# Antibody edits at the surface of a universal stress protein

The target is a nucleotide-binding universal stress protein of the UspA family from Halobacteria, or possibly one domain of it: MDRALVVIDDTDTHRDLLAEAGEFARNGDADLVVMAWTTPETAEESNDAIQWVEEMEGTRFEETDATTVTRRFAEEFAADVLEDGDVDVSVEPVITDDGDLDEAILSTADRLACDHVFLVGRKRSPTGKAIFGDVAQRVLLNFDGPVTVTVQ

The starting binder is an antibody Fv, made of heavy-chain and light-chain variable domains: VH: EVQLVQSGAEVKKPGSSVKVSCKASGGTSNNLAISWVRQAPGQGLEWMGGINVTTGTANYAQKFQGRVTITADESTSTAYMELSSLRSEDTAVYYCARLLIDAPVFTLGLDSWGQGTLVTVSS VL: NFMLTQPHSVSESPGKTVTISCTRSSGSISFHGAYWYQQRPGSAPTTVIYRFKSRASGVPDRFSGSIDSSSNSASLTISGLKTEDEADYYCQSNDFSLRALVFGGGTKLTVL

Co-folded model of the target and the binder:
């Protein structure tokens, strides 16, 4: 493992996943890419939030948009989980629809030459059966390399 | 720390208007933004609107659009809320509070609350 | 448009822990933020938590905030309950497109 992509969201399971990926990267002298994502709809709401803050502060923020906000979330998330800082960590903000998240993961991993993907697979069923989410399933089928999946 | 002091209680008749003041002191006066929140007897908190005291830019809750006017006097660090066409349902305690804005963006909450101003609307 | 739903009342004994929930009906609460206010009877509100878990100045460590993205809710947790904690508690979140602060209906905490 030379470089791993870790897909995050703001949950305890994703914190545990990133911590595990951090241990693997430290032991293997590998890089981590922390991918955070948001939808186009949430990106529009980010622009509304920025404008409201500008009005209430009476200032204009240079080059602040939804991508910058998503990047800062990933940076803070990684700093909170990966306290020691011995691992080379970069963040990758992505804007994508829910239905396209698998394609965004695969294309990001390819573009950044990641050879391992870490993600959370959702357990969804009233019957108690373990079901991988469509995203985890499509990444497992299409990624050329190891995929580590934590089931919630 | 900013302290907010409001004008005294008022008794009004239906159909009239009331103007409540909120004077800020202490702390830094840069980027002072004030919100107005009301609370009817036995009820919860209801946001009315806010203003940047320096620029005079104001925004309002939809429910109060057209009846509320929020203004400011930068030289005295004072915000004003005027509610027109008063009804008995407007009987409430009216609070001002500082709008806390923290970078990076999306922190939009209240601190440094004023003591409240009781407005009683009785026929 | 969205609503914030809080329980009408909660009660617990001194020294115990209580959690007050605040559920946002639409839009991510983690994105829009969550804020907590305490109001003792006959007093103005005071700020307890801003932006999920940041305590306001002078607020004891036994007050904590958290979020749960899966239920789209925020929680205020008060440990080591004291009789002075008996108050109404309001959550607040934001509507960025309407430029509005929105409050929950409030929760009356009784310390028995």
């Amino acid at each position: 493992m030379d470089r791993a992509l870790v897909v995050i969201d703001d949950t305890d399971t994703h914190r545990d996943l990133l911590a595990e990926a951090g241990e693997f990267a430290r032991n293997g002298d590998a890089d981590l890419v922390v991918m955070a994502w948001t939808t186009p709809e949430t990106a529009e709401e980010s622009n509304d939030a920025i404008q409201w803050v500008e009005e209430m502060e009476g200032t204009r923020f240079e080059e602040t948009d939804a991508t910058t906000v998503t990047r800062r979330f990933a940076e803070e998330f990684a700093a909170d989980v990966l306290e020691d800082g011995d691992v080379d960590v970069s963040v990758e903000p992505v804007i994508t629809d829910d239905g396209d998240l698998d394609e965004a993961i695969l294309s990001t991993a390819d573009r950044l030459a990641c050879d391992h993907v870490f993600l959370v697979g959702r357990k969804r069923s009233p019957t108690g059966k373990a079901i991988f989410g469509d995203v985890a399933q499509r990444v497992l089928l299409n990624f050329d390399g190891p995929v580590t999946v934590t089931v919630q | 720390e900013v302290q907010l002091v409001q004008s005294g209680a008022e008794v009004k008749k239906p159909g009239s208007s009331v103007k409540v003041s909120c004077k800020a002191s202490g702390g830094t006066s840069n980027n002072l933004a004030i919100s107005w929140v009301r609370q009817a007897p036995g009820q919860g908190l209801e946001w009315m609107g806010g203003i940047n005291v320096t620029t005079g830019t104001a925004n309002y809750a939809q429910k109060f659009q057209g009846r509320v006017t929020i203004t400011a006097d930068e030289s005295t660090s004072t915000a004003y809320m005027e509610l027109s066409s008063l009804r008995s349902e407007d009987t409430a305690v009216y609070y001002c509070a500082r709008l806390l804005i923290d970078a990076p963006v999306f922190t939009l909450g209240l601190d440094s609350w004023g003591q409240g101003t009781l407005v009683t609307v009785s026929s | 448009n969205f609503m914030l739903t809080q329980p009408h009342s909660v009660s617990e004994s001194p020294g115990k822990t209580v959690t007050i929930s605040c559920t946002r009906s639409s839009g991510s609460i983690s994105f829009h933020g969550a804020y907590w206010y305490q109001q003792r009877p006959g007093s103005a509100p005071t700020t307890v938590i801003y932006r999920f878990k940041s305590r306001a100045s002078g607020v004891p460590d036994r007050f904590s905030g958290s979020i749960d993205s899966s239920s789209n809710s925020a929680s205020l947790t008060i440990s080591g309950l004291k009789t002075e904690d008996e108050a109404d508690y309001y959550c607040q979140s934001n509507d960025f497109s309407l430029r509005a602060l929105v409050f929950g209906g409030g929760t009356k905490l009784t310390v028995l």

The site centres on a helical stretch of the target where hydrophobic Ala49, Trp52, Val53 and Met56 lie among acidic Glu45, Asp48, Glu55 and Glu57. The binder meets it mainly through its complementarity-determining loops, or CDRs. Numbering is sequential along each chain and follows no antibody scheme.

All structures and outcomes here come from computation, not from experiment. Each trial makes one edit to the best design so far, called the template.

## Along the helical stretch

Q: Suppose heavy-chain Asn31Arg is present in CDR-H1. Does the antibody become a poorer binder?

A: No, it is predicted to be about as good as before. Asparagine already rests against target Glu57, and arginine keeps that contact while adding a salt bridge. Heavy-chain Ala33 also meets target Met56. The charge pair may only just repay the cost of shedding water and ordering a long side chain. The template stays.

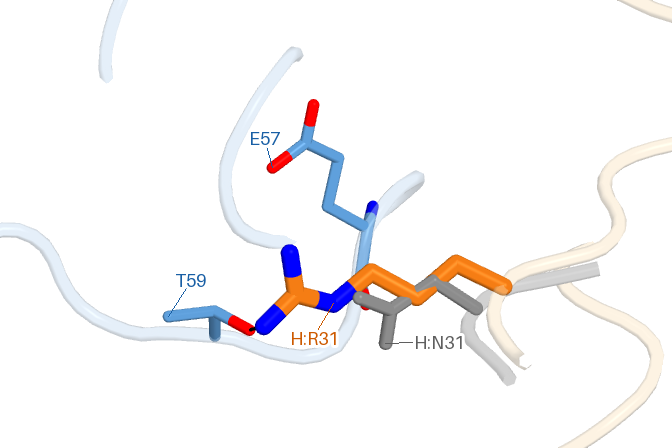
Heavy-chain Asn31Arg beside target Glu57 and Thr59, with the old side chain gray, the new one orange and target residues blue. Throughout, dashed lines are the polar contacts of just the one model drawn; the text follows the consensus of the predictions, so the two can differ.

Q: Imagine a binder that differs from the template only by light-chain Phe96His, in CDR-L3. How does its affinity compare?

A: Predicted affinity is roughly unchanged. Histidine lies against target Asp48, Ala49 and Trp52 just as phenylalanine does, so this partly polar patch seems to accept a more polar residue. Elsewhere, light-chain Ile67 reaches target Asp10, while light-chain Arg99 loses its packing against target Glu55. The edit is not kept.

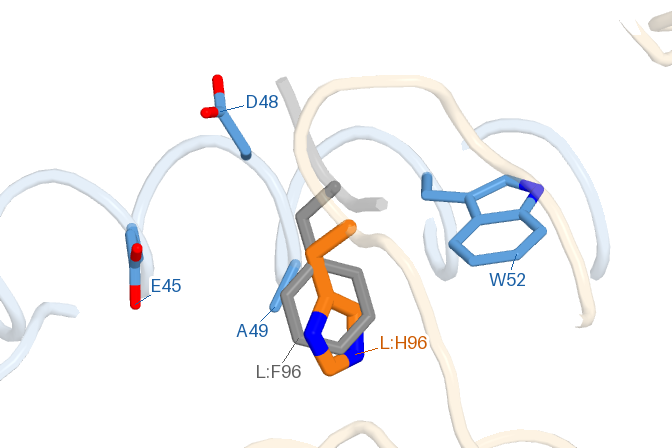
Light-chain Phe96His with target Glu45, Asp48, Ala49 and Trp52.

Q: Is heavy-chain Leu99Asn, in CDR-H3, harmful or helpful to the complex?

A: Harmful, by prediction. Leucine makes a hydrophobic contact with target Met56. The variant cannot be placed reliably, so its contacts are unknown. A reasonable inference is that a polar amide suits this nonpolar setting poorly. Leucine remains.

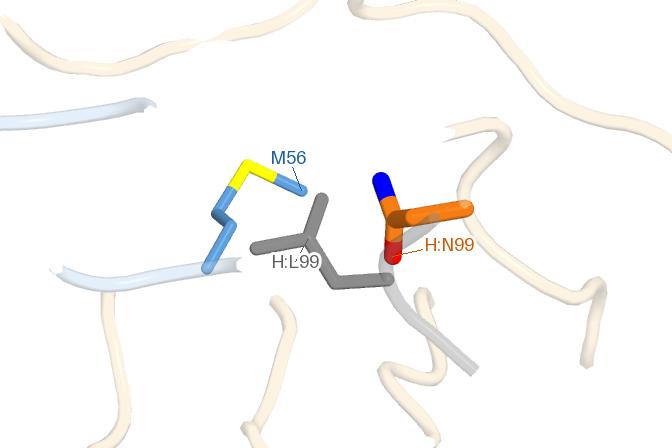
Heavy-chain Leu99Asn with target Met56.

## The light-chain loops

Q: Does the light-chain Ser54Tyr variant, altered in CDR-L2, bind the target more tightly than the template?

A: Yes, it is predicted to bind more tightly, and it becomes the template. Serine has no consistent contact with the target, whereas the longer tyrosine just reaches target Glu76. Hydrogen bonds also appear from light-chain Ser30 to target Asp10 and from light-chain His32 to target Glu45, although light-chain Arg99 loses packing against target Glu55. With so faint a direct contact, some of the benefit may come from how the light chain settles.

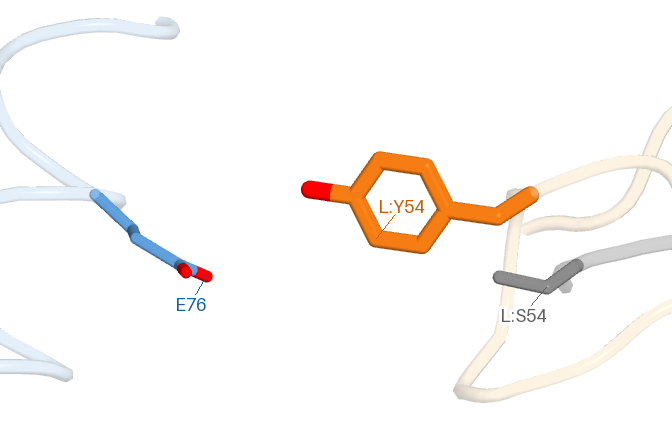
Light-chain Ser54Tyr with target Glu76.

Q: What is the verdict on light-chain Phe31His, in CDR-L1?

A: Neutral in the model. Phenylalanine covers target Thr42, Glu45 and Ser46, of which histidine keeps only Thr42. Light-chain Ser30 also loses its hydrogen bond to target Asp10. Light-chain Phe96 picks up target Glu45, which may partly compensate. The template is unchanged.

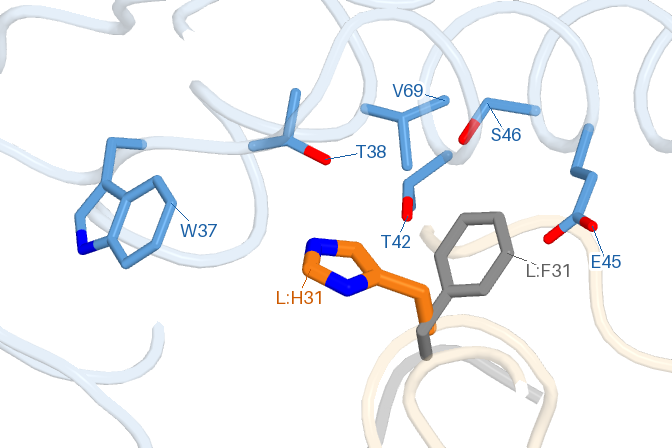
Light-chain Phe31His with target residues including Thr42, Glu45 and Ser46.

Q: Suppose CDR-L3 carries light-chain Phe96Lys. Is the result a poorer binder?

A: No, it is expected to bind about as well. Lysine retains the contact with target Ala49 but gives up Asp48 and Trp52, and the bond from light-chain His32 to target Glu45 disappears. A positive charge near acidic residues may offset the lost packing. A ring appears dispensable here, though the template keeps phenylalanine.

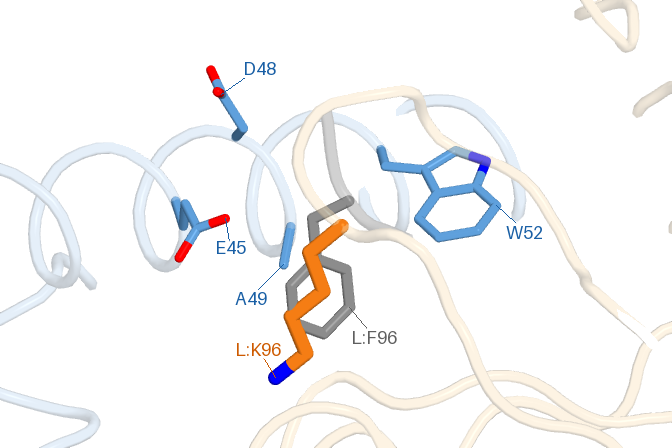
Light-chain Phe96Lys with target Glu45, Asp48, Ala49 and Trp52.

## The hydrophobic centre and its rim

Q: Imagine the template with only heavy-chain Leu108Tyr changed, in CDR-H3. How does affinity compare?

A: Predicted affinity is lower. Leucine sits against target Trp52 and Val53, while tyrosine holds only Trp52. Heavy-chain Ile101 parts from target Met56, and light-chain Asn94 and Phe96 part from target Trp52 and Asp48, respectively. New contacts, heavy-chain Asn59 with target Trp52 and light-chain Phe96 with target Glu45, do not make up the difference. The bulky ring probably disturbs a close fit, and leucine stays.

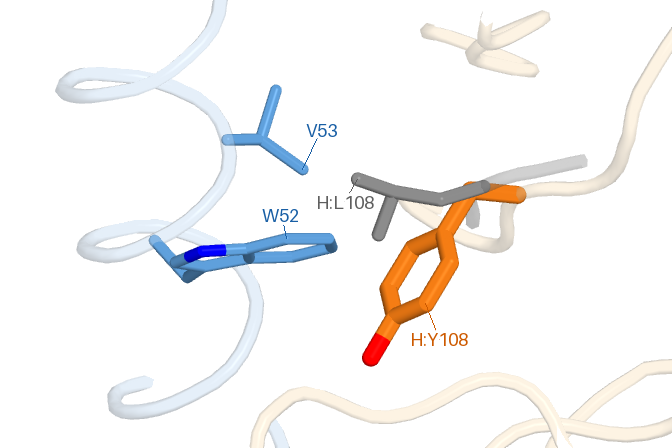
Heavy-chain Leu108Tyr with target Trp52 and Val53.

Q: Does light-chain Tyr54Asp, in CDR-L2, help or harm the complex?

A: It is predicted to harm it. Tyrosine brushes target Glu76, but aspartate finds no lasting partner, plausibly because it is short and shares the glutamate's charge. Heavy-chain Phe106 also loses target Val53, Phe61 and Thr64, while heavy-chain Thr57 and light-chain Arg99 move against target Glu55, suggesting a wider shift in pose. Tyrosine is retained.

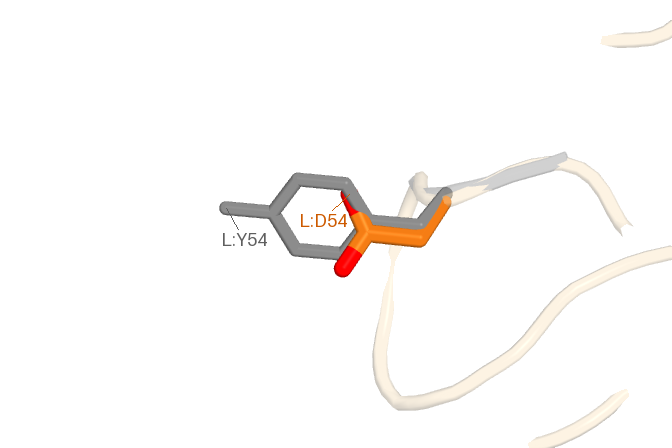
Light-chain Tyr54Asp, with the old binder laid onto the new pose and no target residue near enough to draw.

Q: Does heavy-chain Thr57His, in CDR-H2, give tighter binding than the template?

A: No, modelled binding is essentially unchanged. Threonine grazes target Glu55 and Met56. Histidine leans more firmly on that glutamate, as does light-chain Arg99, but extra contact with a flexible, charged side chain seems to be worth little. The edit is set aside.

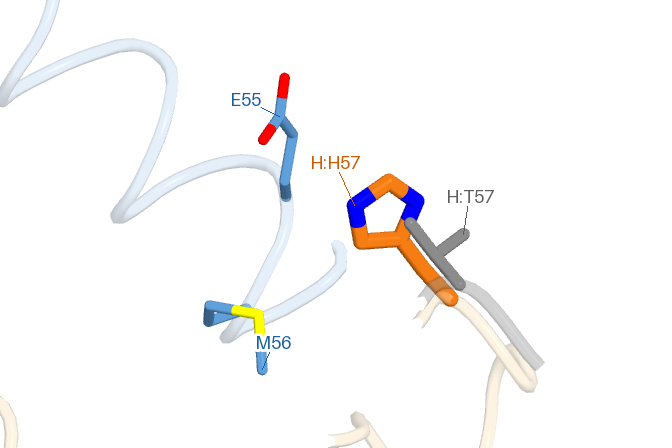
Heavy-chain Thr57His with target Glu55 and Met56.

Q: What is the verdict on light-chain Ser97Lys, in CDR-L3?

A: The predicted effect is neutral. Serine skims target Asp48, while lysine extends to lie against target Glu45. No salt bridge is seen, which may be why the complementary charge brings no clear gain. Serine stays.

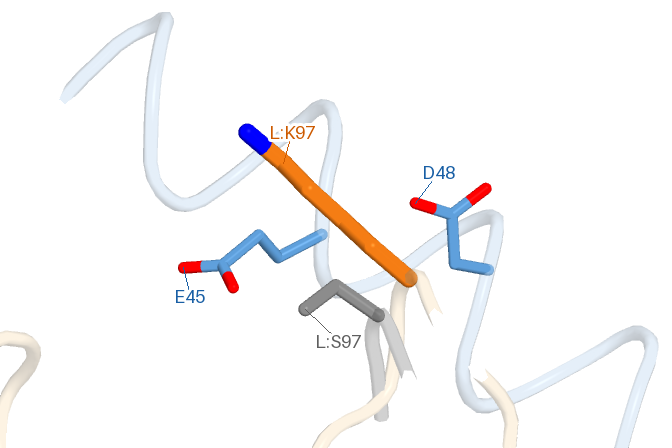
Light-chain Ser97Lys with target Glu45 and Asp48.

## The middle of CDR-H3

Q: Suppose heavy-chain Phe106Tyr is introduced. Does the antibody become a poorer binder?

A: Yes, it is predicted to be poorer. Phenylalanine nestles among target Ala49, Ile50, Val53, Phe61, Thr64 and Val69. Tyrosine loses Thr64 and Val69 from that set, and light-chain Ser30 and Ser69 lose their hydrogen bonds to target Asp10. The only chemical addition is a hydroxyl, which probably fits badly in this largely nonpolar pocket. Phenylalanine is kept.

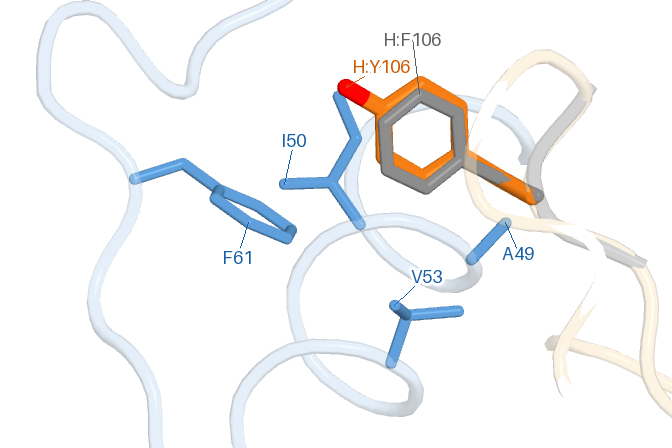
Heavy-chain Phe106Tyr with target Ala49, Ile50, Val53 and Phe61, the old binder laid onto the new pose.

Q: Imagine a version differing only by heavy-chain Pro104Tyr. How does its affinity compare with the template's?

A: Computed affinity is higher, and the edit is carried forward. Proline makes only glancing contact with target Arg72. Tyrosine lies against that arginine, hydrogen-bonds to it through its own backbone, and also bonds to target Glu75. These additions apparently outweigh the lost contact between heavy-chain Phe106 and target Thr64. Removing proline's constraint may also help the backbone find its partner.

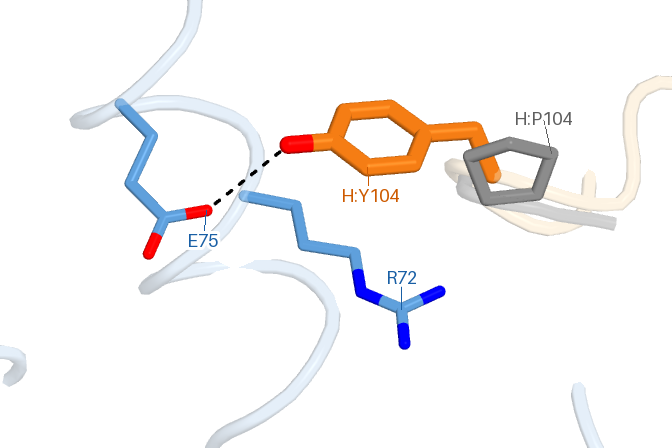
Heavy-chain Pro104Tyr with target Arg72 and Glu75.

Q: Is heavy-chain Ala103Thr harmful or helpful to the complex?

A: Helpful, according to the prediction, so it joins the template. Alanine contacts target Phe61, and threonine spans both Phe61 and Glu57. Its small, branched side chain carries a methyl and a hydroxyl, a plausible match for a space between an aromatic ring and an acidic residue.

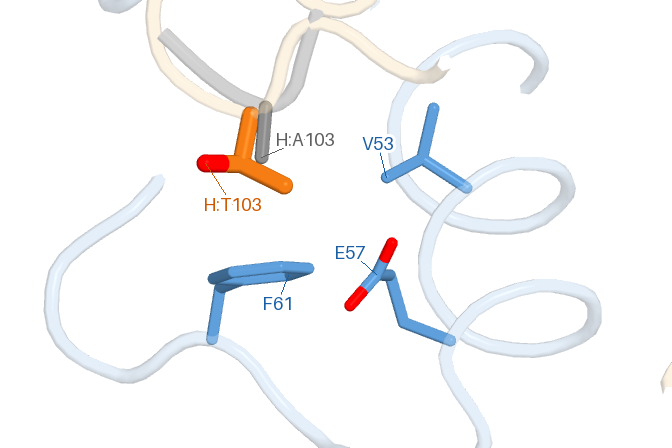
Heavy-chain Ala103Thr with target Val53, Glu57 and Phe61.

## CDR-L1 and CDR-L3

Q: On this template, does light-chain Phe31His make binding tighter?

A: No, predicted binding is essentially unchanged. Phenylalanine now contacts target Thr42, Glu45, Ser46 and Val69, of which histidine keeps Thr42 and Val69. Light-chain His32 gains contact with target Glu45, and heavy-chain Asn31 hydrogen-bonds to the backbone of target Glu57. Other residues again seem to compensate, and phenylalanine stays.

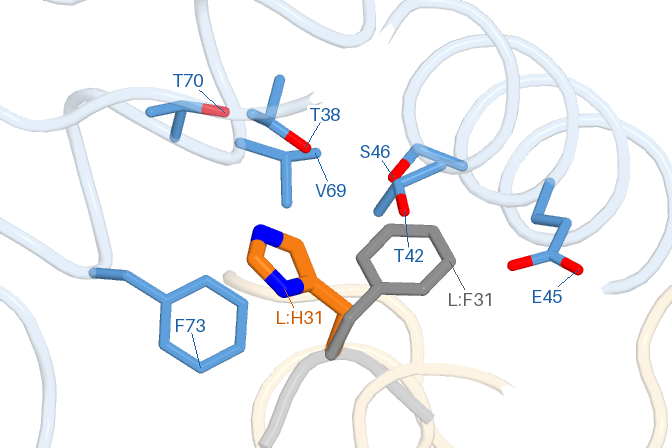
Light-chain Phe31His with target residues including Thr42, Glu45, Ser46 and Val69.

Q: What is the verdict on light-chain Arg99Gly?

A: Beneficial in the model, and the variant becomes the template. Arginine lies along target Trp52 and forms a salt bridge with Glu55, whereas glycine scarcely reaches the tryptophan. Heavy-chain Phe106 gains target Thr64 and Val69, and light-chain Phe31 gains target Thr38. Meanwhile, heavy-chain Leu99 and Ile101 ease away from target Met56, and heavy-chain Leu108 from target Val53. The local contacts do not explain the gain; removing a long side chain may let the antibody seat itself differently.

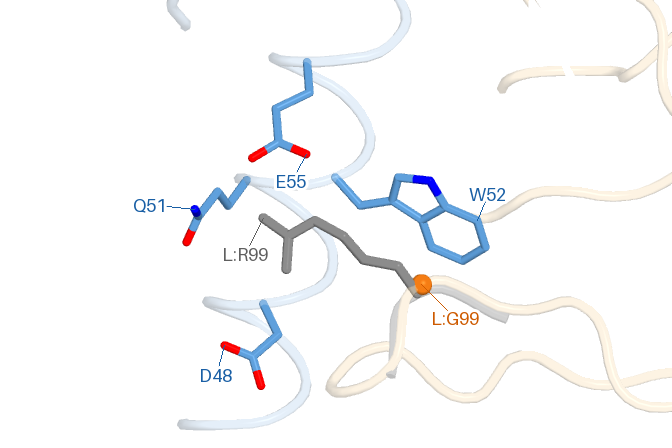
Light-chain Arg99Gly with target Asp48, Gln51, Trp52 and Glu55.

## CDR-H3 beside target Met56 and Glu57

Q: Suppose heavy-chain Leu99Ile is present. Is this a poorer binder?

A: No, it is predicted to be about as good. Both isomers make only light contact with target Met56. Set beside the asparagine result on an earlier template, this suggests that hydrophobic character matters more here than exact branching. The template keeps leucine.

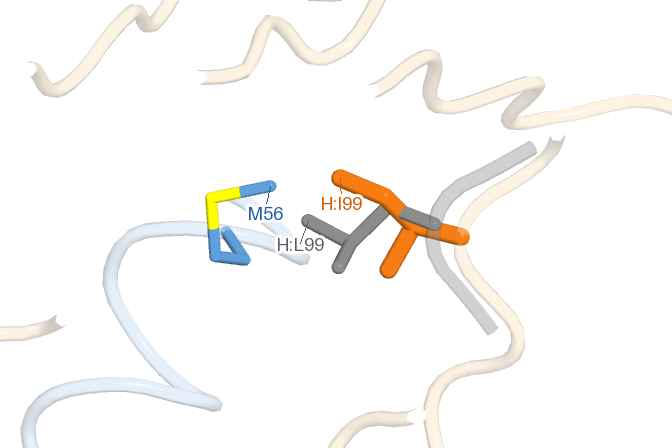
Heavy-chain Leu99Ile with target Met56.

Q: Imagine the template altered only by heavy-chain Thr103Ala. How does affinity compare?

A: Predicted affinity is far lower. Threonine fits against target Glu57 and Phe61, and its backbone now hydrogen-bonds to target Arg72. Alanine merely grazes target Val53, Glu57 and Arg72. Light-chain Phe31 trades target Thr38 and Phe73 for Glu45 and Ser46, light-chain His32 loses its bond to target Ser46, and light-chain Lys53 approaches the like charge of target Arg15. The loss exceeds the earlier gain from threonine, suggesting that the present pose depends on it more. Threonine stays.

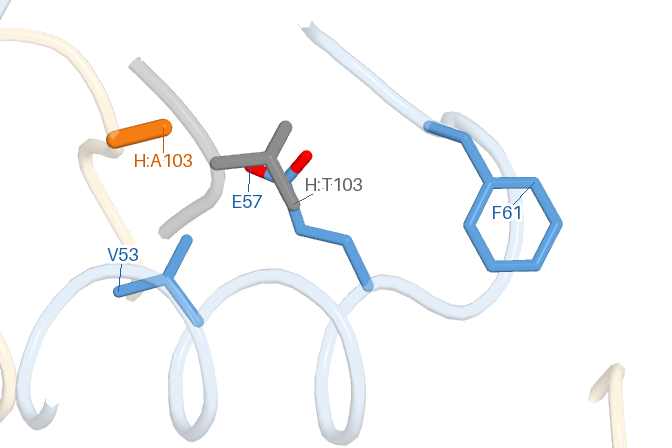
Heavy-chain Thr103Ala with target Val53, Glu57 and Phe61.

## The whole interface

The best design combines heavy-chain Ala103Thr and Pro104Tyr with light-chain Ser54Tyr and Arg99Gly. It is predicted to bind far better than the starting antibody, and its interface is modelled with confidence.

Its sequence is: VH: EVQLVQSGAEVKKPGSSVKVSCKASGGTSNNLAISWVRQAPGQGLEWMGGINVTTGTANYAQKFQGRVTITADESTSTAYMELSSLRSEDTAVYYCARLLIDTYVFTLGLDSWGQGTLVTVSS VL: NFMLTQPHSVSESPGKTVTISCTRSSGSISFHGAYWYQQRPGSAPTTVIYRFKYRASGVPDRFSGSIDSSSNSASLTISGLKTEDEADYYCQSNDFSLGALVFGGGTKLTVL

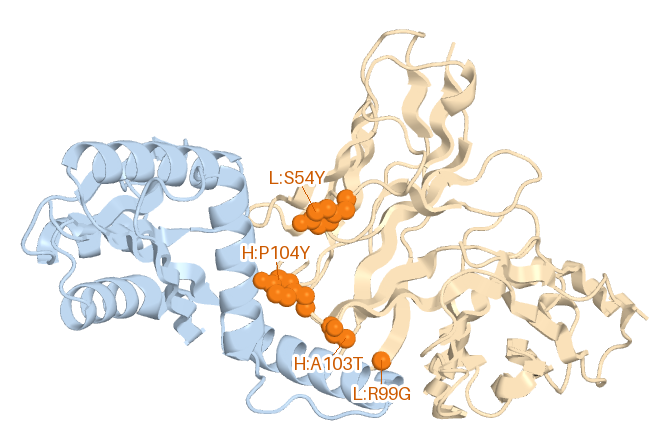
The whole final complex, with the target pale blue, the binder pale orange and side chains that differ from the start as orange spheres.

The predictions favor a hydrophobic centre supplied by CDR-H3. Heavy-chain Phe106 fills the pocket around target Ile50, Val53 and Phe61, heavy-chain Leu108 meets target Trp52, and heavy-chain position 99 accepts leucine or isoleucine. Beside that centre, they favor residues that combine packing with hydrogen bonding: heavy-chain Thr103 and Tyr104, which together engage target Glu57, Phe61, Arg72 and Glu75.

On the light-chain side, they favor glycine over arginine at position 99 and tyrosine over serine or aspartate at position 54. In the final model, that tyrosine hydrogen-bonds to target Glu76, while light-chain Arg51 and Lys53 form salt bridges with target Glu76 and Asp80, respectively, although no trial tests those bridges. Light-chain positions 31, 96 and 97 and heavy-chain positions 31 and 57 tolerate the edits tried, and adding positive charge brings no clear predicted gain despite the acidic surface.

The predictions argue against asparagine at heavy-chain position 99, tyrosine at heavy-chain positions 106 and 108, aspartate at light-chain position 54 and, most strongly, trimming heavy-chain Thr103 to alanine.